A lysine sits on a helix near the end of our target, a peptide deformylase from unclassified Chloroflexota, offering a positive charge beside a patch of nonpolar side chains. A minibinder of 65 residues was modelled against that surface. Every structure and outcome here came from structure prediction, and none was tested by experiment.

The target's sequence was: MAVLTIRTAPDPVLRRKTNRVTKIDTSIKKLIDDMIETMYAAKGVGLAANQVGVSLRLLVMGIPDDEQEGVVNEHIVINPEFVKMGEEATVEEGCLSIPGYRGTLKRAQWVKVKGLDREGKAVRYKAEGLMAQAFQHEIDHLDGILYIDRMKEQGTLETLTELKEGEPVEVAAAV

The binder began as: SAKLAYQKVMILRDLYLKDPDERSKKYMEKEKKKLKKLAKKDPEYKKALETLKEAIEEGERIRAQ

Predicted complex (target, then binder):
């Protein structure tokens, strides 16, 4: 496993719509492993493949377990797409590709997502809270959309602020 | 810091040049005023200031088309 270089805005790879994965081979599985290692090294809860310079429709997430302290549940979704979502609320986000900043925007508070797992089997998720937020953030990346785009659309761009030295990175969920 | 200011300017430039709109321009003008003050005291902010000025001008050229 290797820690990959995270691309930062305005790198063009972040603006490209990603290509669907058509074959899950050894190179895709190695990419998944490297993305998970990269996500942990950067202390993120999610990472999209184009954030590491690979224009493929693939995301990983590491979501803290609600009941088991210190446990992180890993999720890999290939070719993710939304089935349904609802219940908008204001949340705070940061992004590994926009280091040093955070801002506020509305996100759906629950989502249903489908895709393929690491082995190519169909998976479906009903996610709430942080996981729902991470899905929306990461799938946006796969569509070439940054959270600051959503902030601009919603008129919240002026909430973009510097992270203070020593400030907790929890809200920077760096998805 | 001057590094973070430059990063912000590059982000705002990306957003503005993609879709130049009056609300974004007003925000960038506000940021430009801040950068002018900072650049008087610390030359490391000059790159961010000049980049922001150029982005506003380029976006205005796009809007005029």
């Amino acid at each position: 496993m290797a820690v990959l270089t995270i691309r930062t805005a305005p790198d063009p790879v972040l603006r490209r719509k990603t290509n669907r994965v058509t074959k899950i081979d050894t190179s895709i599985k190695k990419l998944i492993d490297d993305m998970i290692e990269t996500m942990y090294a950067a202390k993120g809860v999610g990472l999209a493949a184009n954030q590491v310079g690979v224009s493929l429709r693939l995301l990983v997430m590491g979501i803290p377990d609600d009941e088991q302290e210190g446990v992180v549940n890993e999720h890999i979704v290939i070719n993710p797409e939304f089935v349904k979502m609802g219940e908008e609320a204001t949340v705070e986000e940061g992004c590994l590709s926009i280091p040093g900043y955070r801002g506020t925007l509305k996100r759906a508070q629950w989502v249903k997502v489908k895709g393929l797992d690491r082995e190519g089997k169909a998976v479906r998720y009903k996610a709430e809270g942080l996981m729902a937020q991470a899905f929306q953030h990461e799938i946006d990346h796969l569509d070439g959309i940054l959270y600051i785009d959503r902030m601009k659309e919603q008129g919240t761009l002026e909430t973009l602020t510097e992270l203070k030295e020593g400030e907790p990175v929890e809200v920077a969920a760096a998805v | 810091s001057a590094k973070l200011a430059y990063q912000k300017v590059m982000i705002l430039r990306d957003l503005y040049l993609k879709d130049p709109d009056e609300r974004s321009k007003k925000y960038m003008e506000k940021e430009k005023k801040k950068l002018k003050k900072l650049a008087k005291k610390d030359p490391e902010y000059k790159k961010a200031l000049e980049t922001l000025k150029e982005a506003i001008e380029e976006g205005e050229r796009i809007r005029a088309q």

The binder's first helix laid Leu4, Ile11 and Leu15 along the target's Tyr101, Ile98, Ile148 and Leu157, while its Asp14 paired with target Arg15. The following loop met that lysine, Lys152, and the second helix reached target Leu157 and Glu158.

The first mutant changed the binder's Lys8 to Tyr, at a first-helix position that rested against target Tyr101. This was predicted to weaken binding. The tyrosine hydrogen-bonded to target Arg15 and touched Ile148, but with the binder in a different pose, suggesting that the ring did not suit the original arrangement.

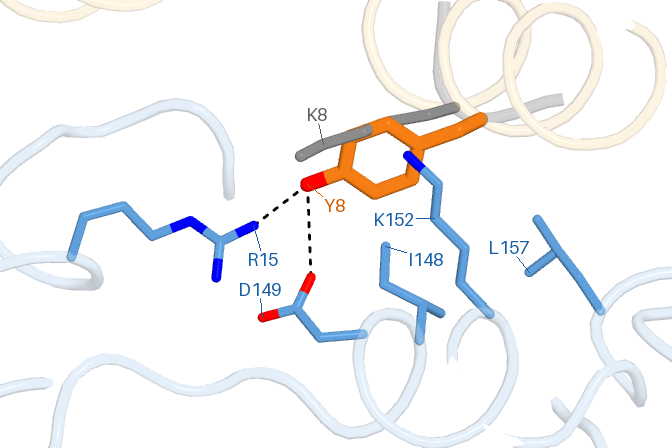
Lys8 to Tyr, with the old binder laid onto the new pose, shows the old side chain in gray, the new in orange and target residues, including Arg15 and Ile148, in blue. The close-ups each come from a single predicted structure, whose polar contacts are dashed; some don't hold up in repeat predictions, and the text doesn't count them.

Next came Ile11 to Glu, where the isoleucine nestled among the target's Ala9, Ile98 and Ile148. Predicted binding fell sharply. The binder could no longer be placed reliably, probably because these nonpolar neighbours could not compensate a carboxylate for the water it would lose.

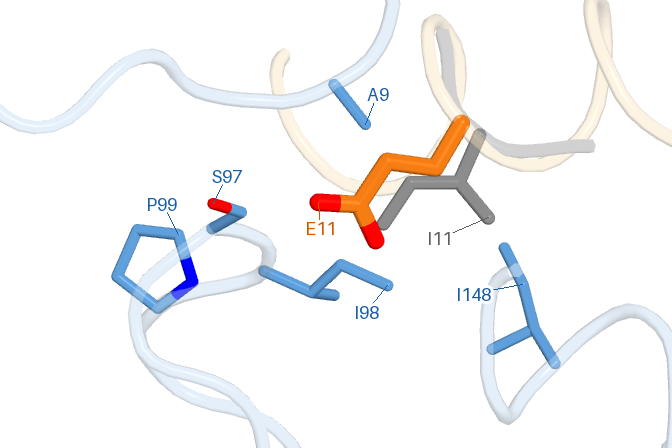
Ile11 to Glu is laid onto the earlier pose, near target Ala9, Ile98 and Ile148.

On the second helix, Tyr27 to Asn replaced a ring lying against target Leu157 and Glu158. The substitution was predicted to weaken binding. Asparagine scarcely reached either residue, and the binder's Asp21 lost its salt bridge to target Lys152. A short polar side chain likely offered too little packing surface.

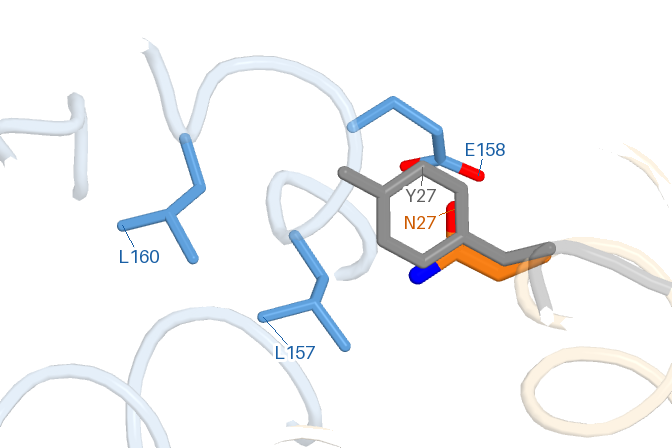
Tyr27 to Asn appears beside target Leu157, Glu158 and Leu160.

Ser1 to Asn was then combined with Lys8 to Tyr. The terminal serine grazed target Glu162, and the lysine leaned on Tyr101. Binding was expected to be much weaker. No dependable pose emerged, so contacts could not explain why the pair fared worse than the tyrosine alone.

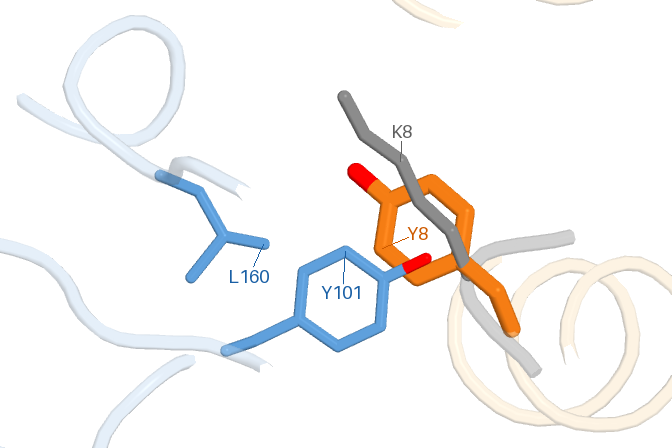
Lys8 to Tyr is drawn with target Tyr101 and Leu160.

Ala5 to Val enlarged a first-helix residue that only brushed target Tyr101. Predicted binding stayed about the same. Valine made equally little contact, although the binder's Lys8 now reached target Leu160. The position seemed peripheral, and the starting design remained the current lead.

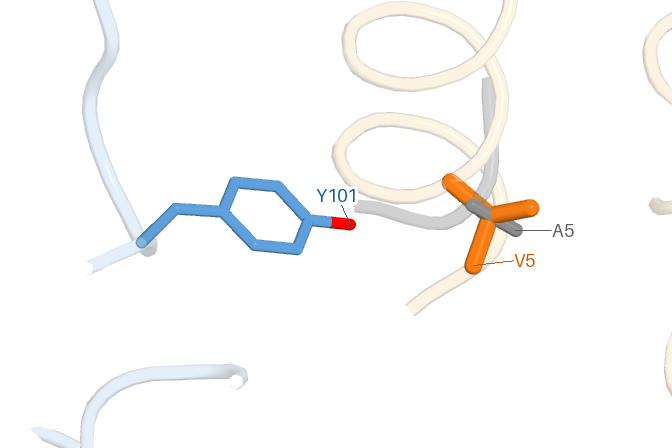
Ala5 to Val is shown next to target Tyr101.

In the binder's loop, Asp19 to Val altered a residue whose backbone hydrogen-bonded to target Lys152. The prediction was for weaker binding. That bond survived, while the lysine traded a hydrogen bond with binder Leu15 for bonds with Arg23 and Ser24. Removing a negative charge near the lysine may have outweighed those gains.

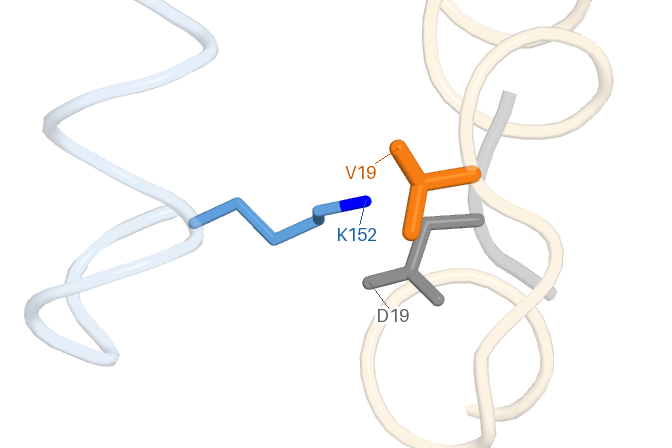
Asp19 to Val is seen with target Lys152.

The next mutant joined Arg23 to Lys with Tyr27 to Leu, both on the second helix. The arginine hydrogen-bonded to the backbone of target Gly155, and the tyrosine covered Leu157 and Glu158. Together they left computed binding essentially unchanged, and neither was kept. Lysine hardly met Gly155, but leucine still lay against Leu157, suggesting that a nonpolar side chain could stand in for the ring.

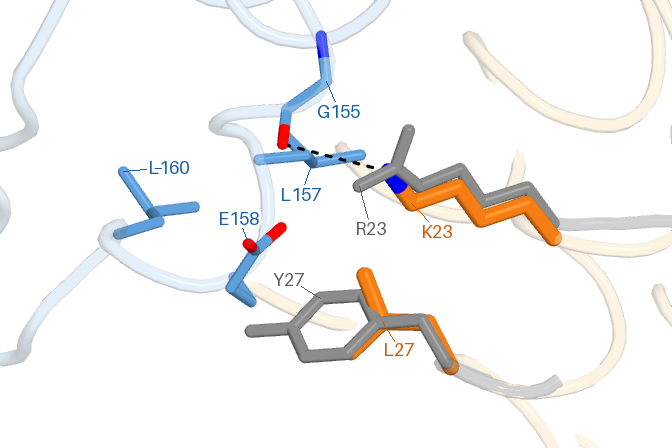
Tyr27 to Leu and Arg23 to Lys appear with target Gly155, Leu157 and Glu158.

Ser24 to Thr added a methyl group to a second-helix residue in faint contact with target Lys152. It was predicted to strengthen binding, and this mutant became the current lead. Threonine itself only skimmed Lys152 and Leu157, but binder Lys8 now met target Leu160, and binder Leu12 met Leu157. The benefit may have been indirect, through a small adjustment of the helices.

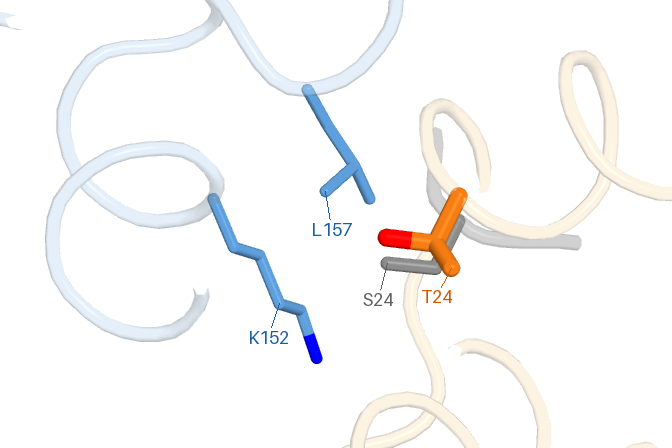
Ser24 to Thr is drawn beside target Lys152 and Leu157.

On that background came Gln7 to Tyr and Lys18 to Arg, both in the first helix. The glutamine touched target Tyr101, and the lysine sat near the like charge of target Arg15. Modelled binding strengthened, and both substitutions were carried forward. The tyrosine lay against the target's Ile98, Pro99 and Tyr101 and hydrogen-bonded to the backbones of its Ala9 and Ser97. Arg18 rested on Arg15 despite their charges, and binder Lys30 gained a salt bridge to target Glu158. A ring with a polar tip plausibly suited this mixed surface, though the mutant did not separate the two substitutions.

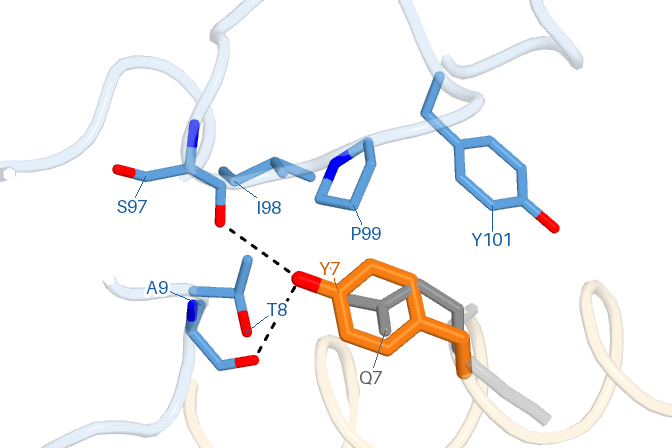
Gln7 to Tyr is shown among target Ala9, Ser97, Ile98, Pro99 and Tyr101.

Leu4 to Tyr was tried alongside Asp21 to Arg. The leucine contacted target Gly100, Tyr101 and Glu162, while the loop aspartate formed a salt bridge with Lys152. This pair was predicted to weaken binding greatly. Tyrosine kept a backbone hydrogen bond to Tyr101 but stopped packing against it. Arginine put a positive charge beside Lys152, which also lost contacts with binder Asp19 and Thr24. Repulsion was a likely contributor, but either substitution could have done harm.

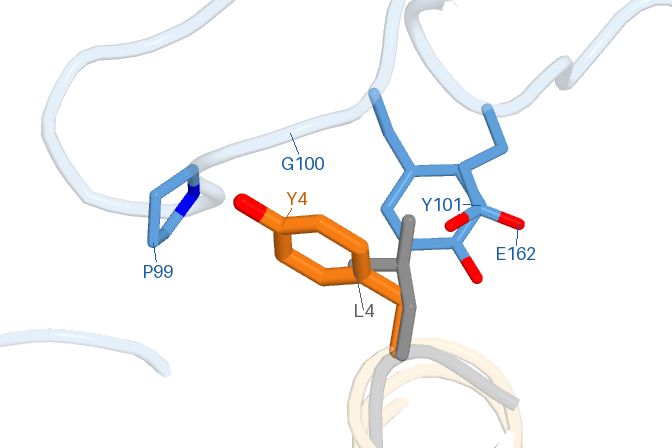
Leu4 to Tyr appears near target Gly100, Tyr101 and Glu162.

Another mutant carried Arg18 to Leu and Asp21 to Ile, replacing the residues that met target Arg15 and Lys152, respectively. A large loss of binding was predicted. Both new side chains touched the same partners, but the salt bridge was gone, as were binder Asp19's hydrogen bond to Lys152 and binder Leu15's contact with Ile148. Two costly mutants had now removed Asp21, hinting that its charge mattered, although it was never changed alone.

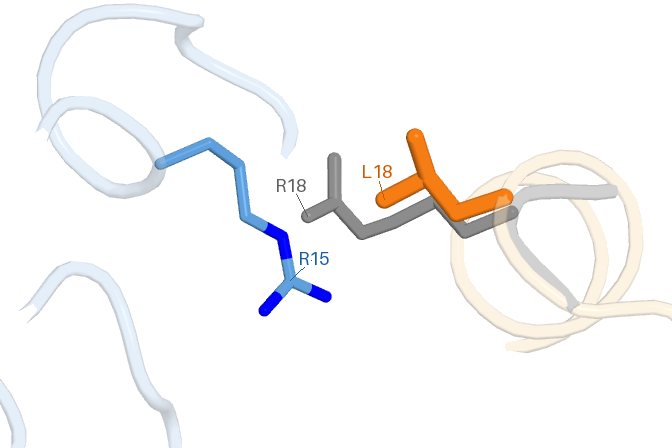
Arg18 to Leu is pictured with target Arg15.

Leu4 to Ala and Arg23 to Lys followed. The leucine lay against target Gly100, Tyr101 and Glu162, and the arginine touched Gly155 and bonded to the backbones of Lys152 and Glu153. Binding was computed to weaken. Alanine packed only against Glu162, though its backbone bond to Tyr101 held, and lysine made neither of the arginine's hydrogen bonds. Either loss might have been responsible.

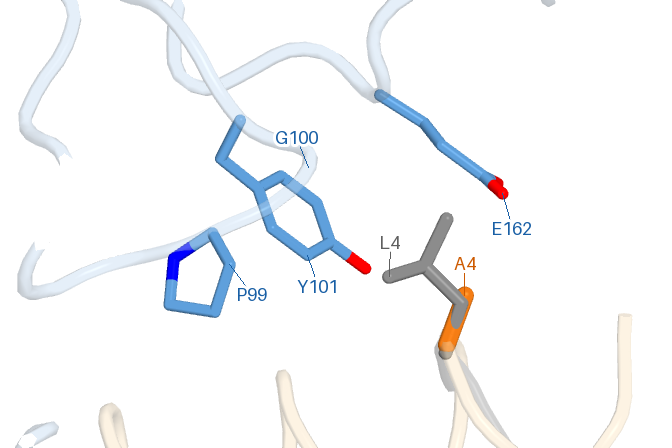
Leu4 to Ala is seen beside target Gly100, Tyr101 and Glu162.

Tyr27 to Val put a small branched residue where the ring met target Leu157 and Glu158. It made little difference to predicted binding, and the current lead kept its tyrosine. Valine retained both contacts. Since the similarly sized asparagine had not, nonpolar character seemed to matter more here than bulk.

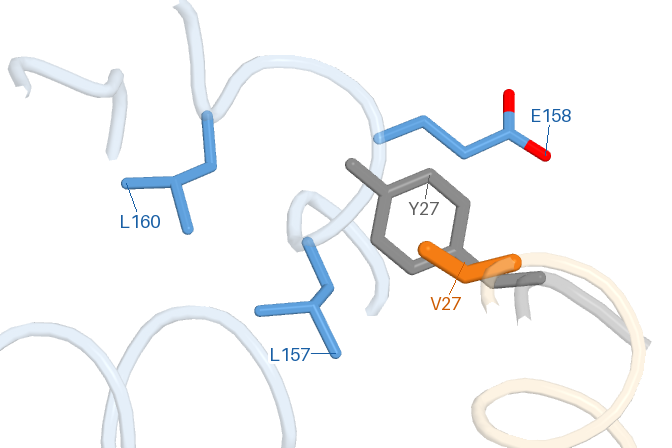
Tyr27 to Val is drawn with target Leu157, Glu158 and Leu160.

Tyr27 to Arg then placed a charge at the same spot, over target Leu157 and Glu158. This was predicted to weaken binding severely. Arginine touched both and formed a salt bridge with Glu158, but binder Lys30 lost its own bridge to that glutamate, and binder Thr24 left Lys152. The new ion pair apparently just displaced an existing one, while bringing charge to a surface better served by nonpolar atoms.

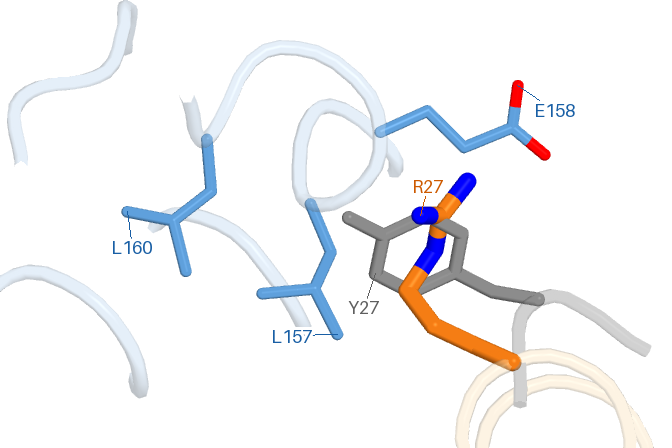
Tyr27 to Arg is shown by target Leu157, Glu158 and Leu160.

Back on the first helix, Met10 to Leu accompanied Ile11 to Leu. In the current lead, the methionine rested on target Pro10 and the isoleucine on Ile148. The pair was predicted to strengthen binding, and both were kept. Leu10 had no consistent contact with the target, whereas Leu11 reached both Ile98 and Ile148. A closer fit could explain the gain, as could leucine's readiness to form helices, and neither substitution was tested alone.

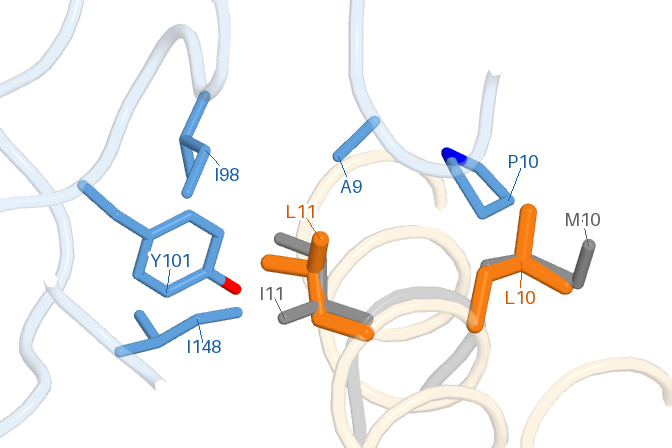
Ile11 to Leu and Met10 to Leu appear among target Pro10, Ile98 and Ile148.

Ala5 to Val returned together with Tyr7 to Gln. The alanine grazed target Tyr101, while the tyrosine bonded to the backbones of target Ala9 and Ser97 and lay against Ala9, Ile98, Pro99 and Tyr101. Expected binding declined. Glutamine kept only the contact with Pro99. Because the valine had been neutral in an earlier design, losing the tyrosine was the likelier cause.

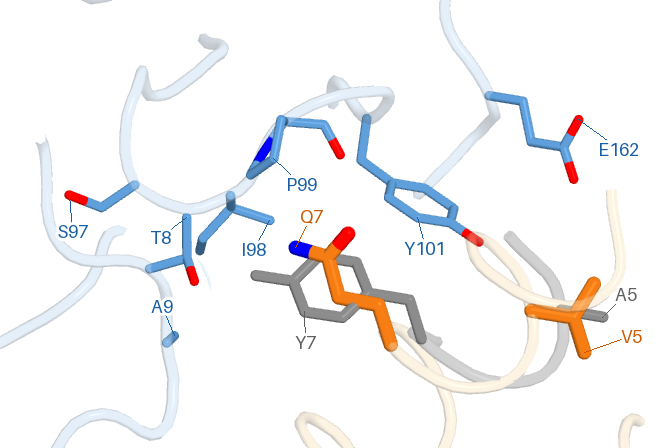
Tyr7 to Gln and Ala5 to Val are drawn with target Ala9, Ser97, Pro99 and Tyr101.

Leu11 to Met lengthened the side chain that sat against target Ile98 and Ile148. Weaker binding was predicted. Methionine held both contacts and added Tyr101, but binder Leu12 came away from target Leu157. The more flexible chain may have seated the helix less well despite its longer reach.

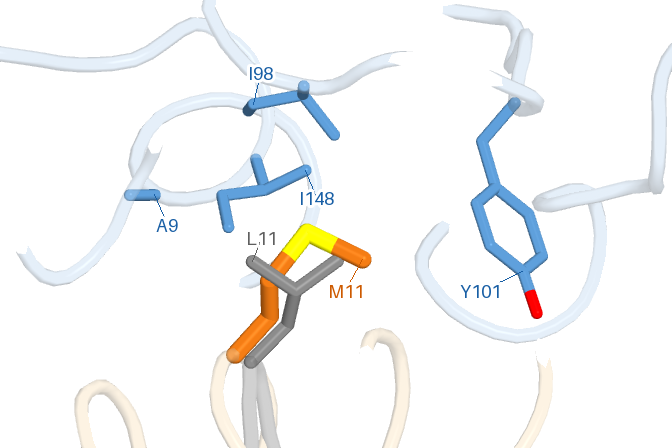
Leu11 to Met is pictured among target Ile98, Tyr101 and Ile148.

The best design overall therefore carried Gln7 to Tyr, Met10 to Leu, Ile11 to Leu, Lys18 to Arg and Ser24 to Thr. It was predicted to bind far more strongly than the starting design, with a confidently modelled interface.

Its sequence was: SAKLAYYKVLLLRDLYLRDPDERTKKYMEKEKKKLKKLAKKDPEYKKALETLKEAIEEGERIRAQ

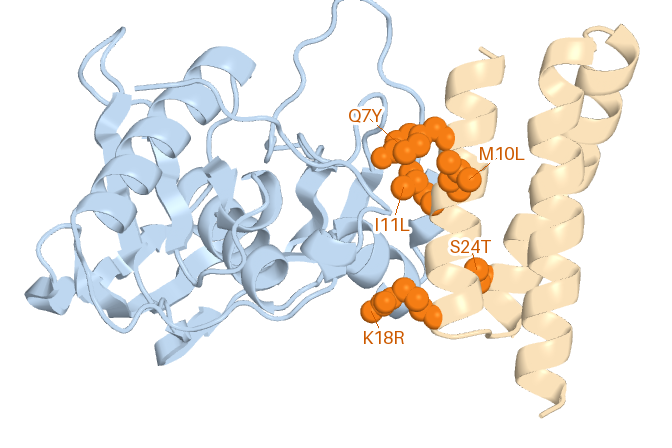
The whole final complex shows the target in pale blue and the binder in pale orange, with side chains that differ from the start as orange spheres.

So what did this target want from a binder? Along the first helix, the predictions favored tyrosine at position 7, packing against the target's loop from Ile98 to Tyr101 while hydrogen-bonding to nearby backbone. Leucines at binder positions 4, 11, 12 and 15 completed the nonpolar face. At position 11, leucine did better than methionine, and glutamate was strongly disfavored. Position 8 was better left as lysine than made tyrosine, while position 5 accepted alanine or valine.

Around the target's charges, the favored design kept binder Asp19 and Asp21 beside Lys152, with threonine at position 24. It also paired binder Asp14 with target Arg15, and binder Lys30 with target Glu158, although neither of those binder positions was varied. Position 27 called for nonpolar surface against target Leu157, from tyrosine, valine or probably leucine, rather than asparagine or arginine. Above all, the predictions favored keeping charge off the nonpolar contacts and leaving the acidic loop facing the target's lysine.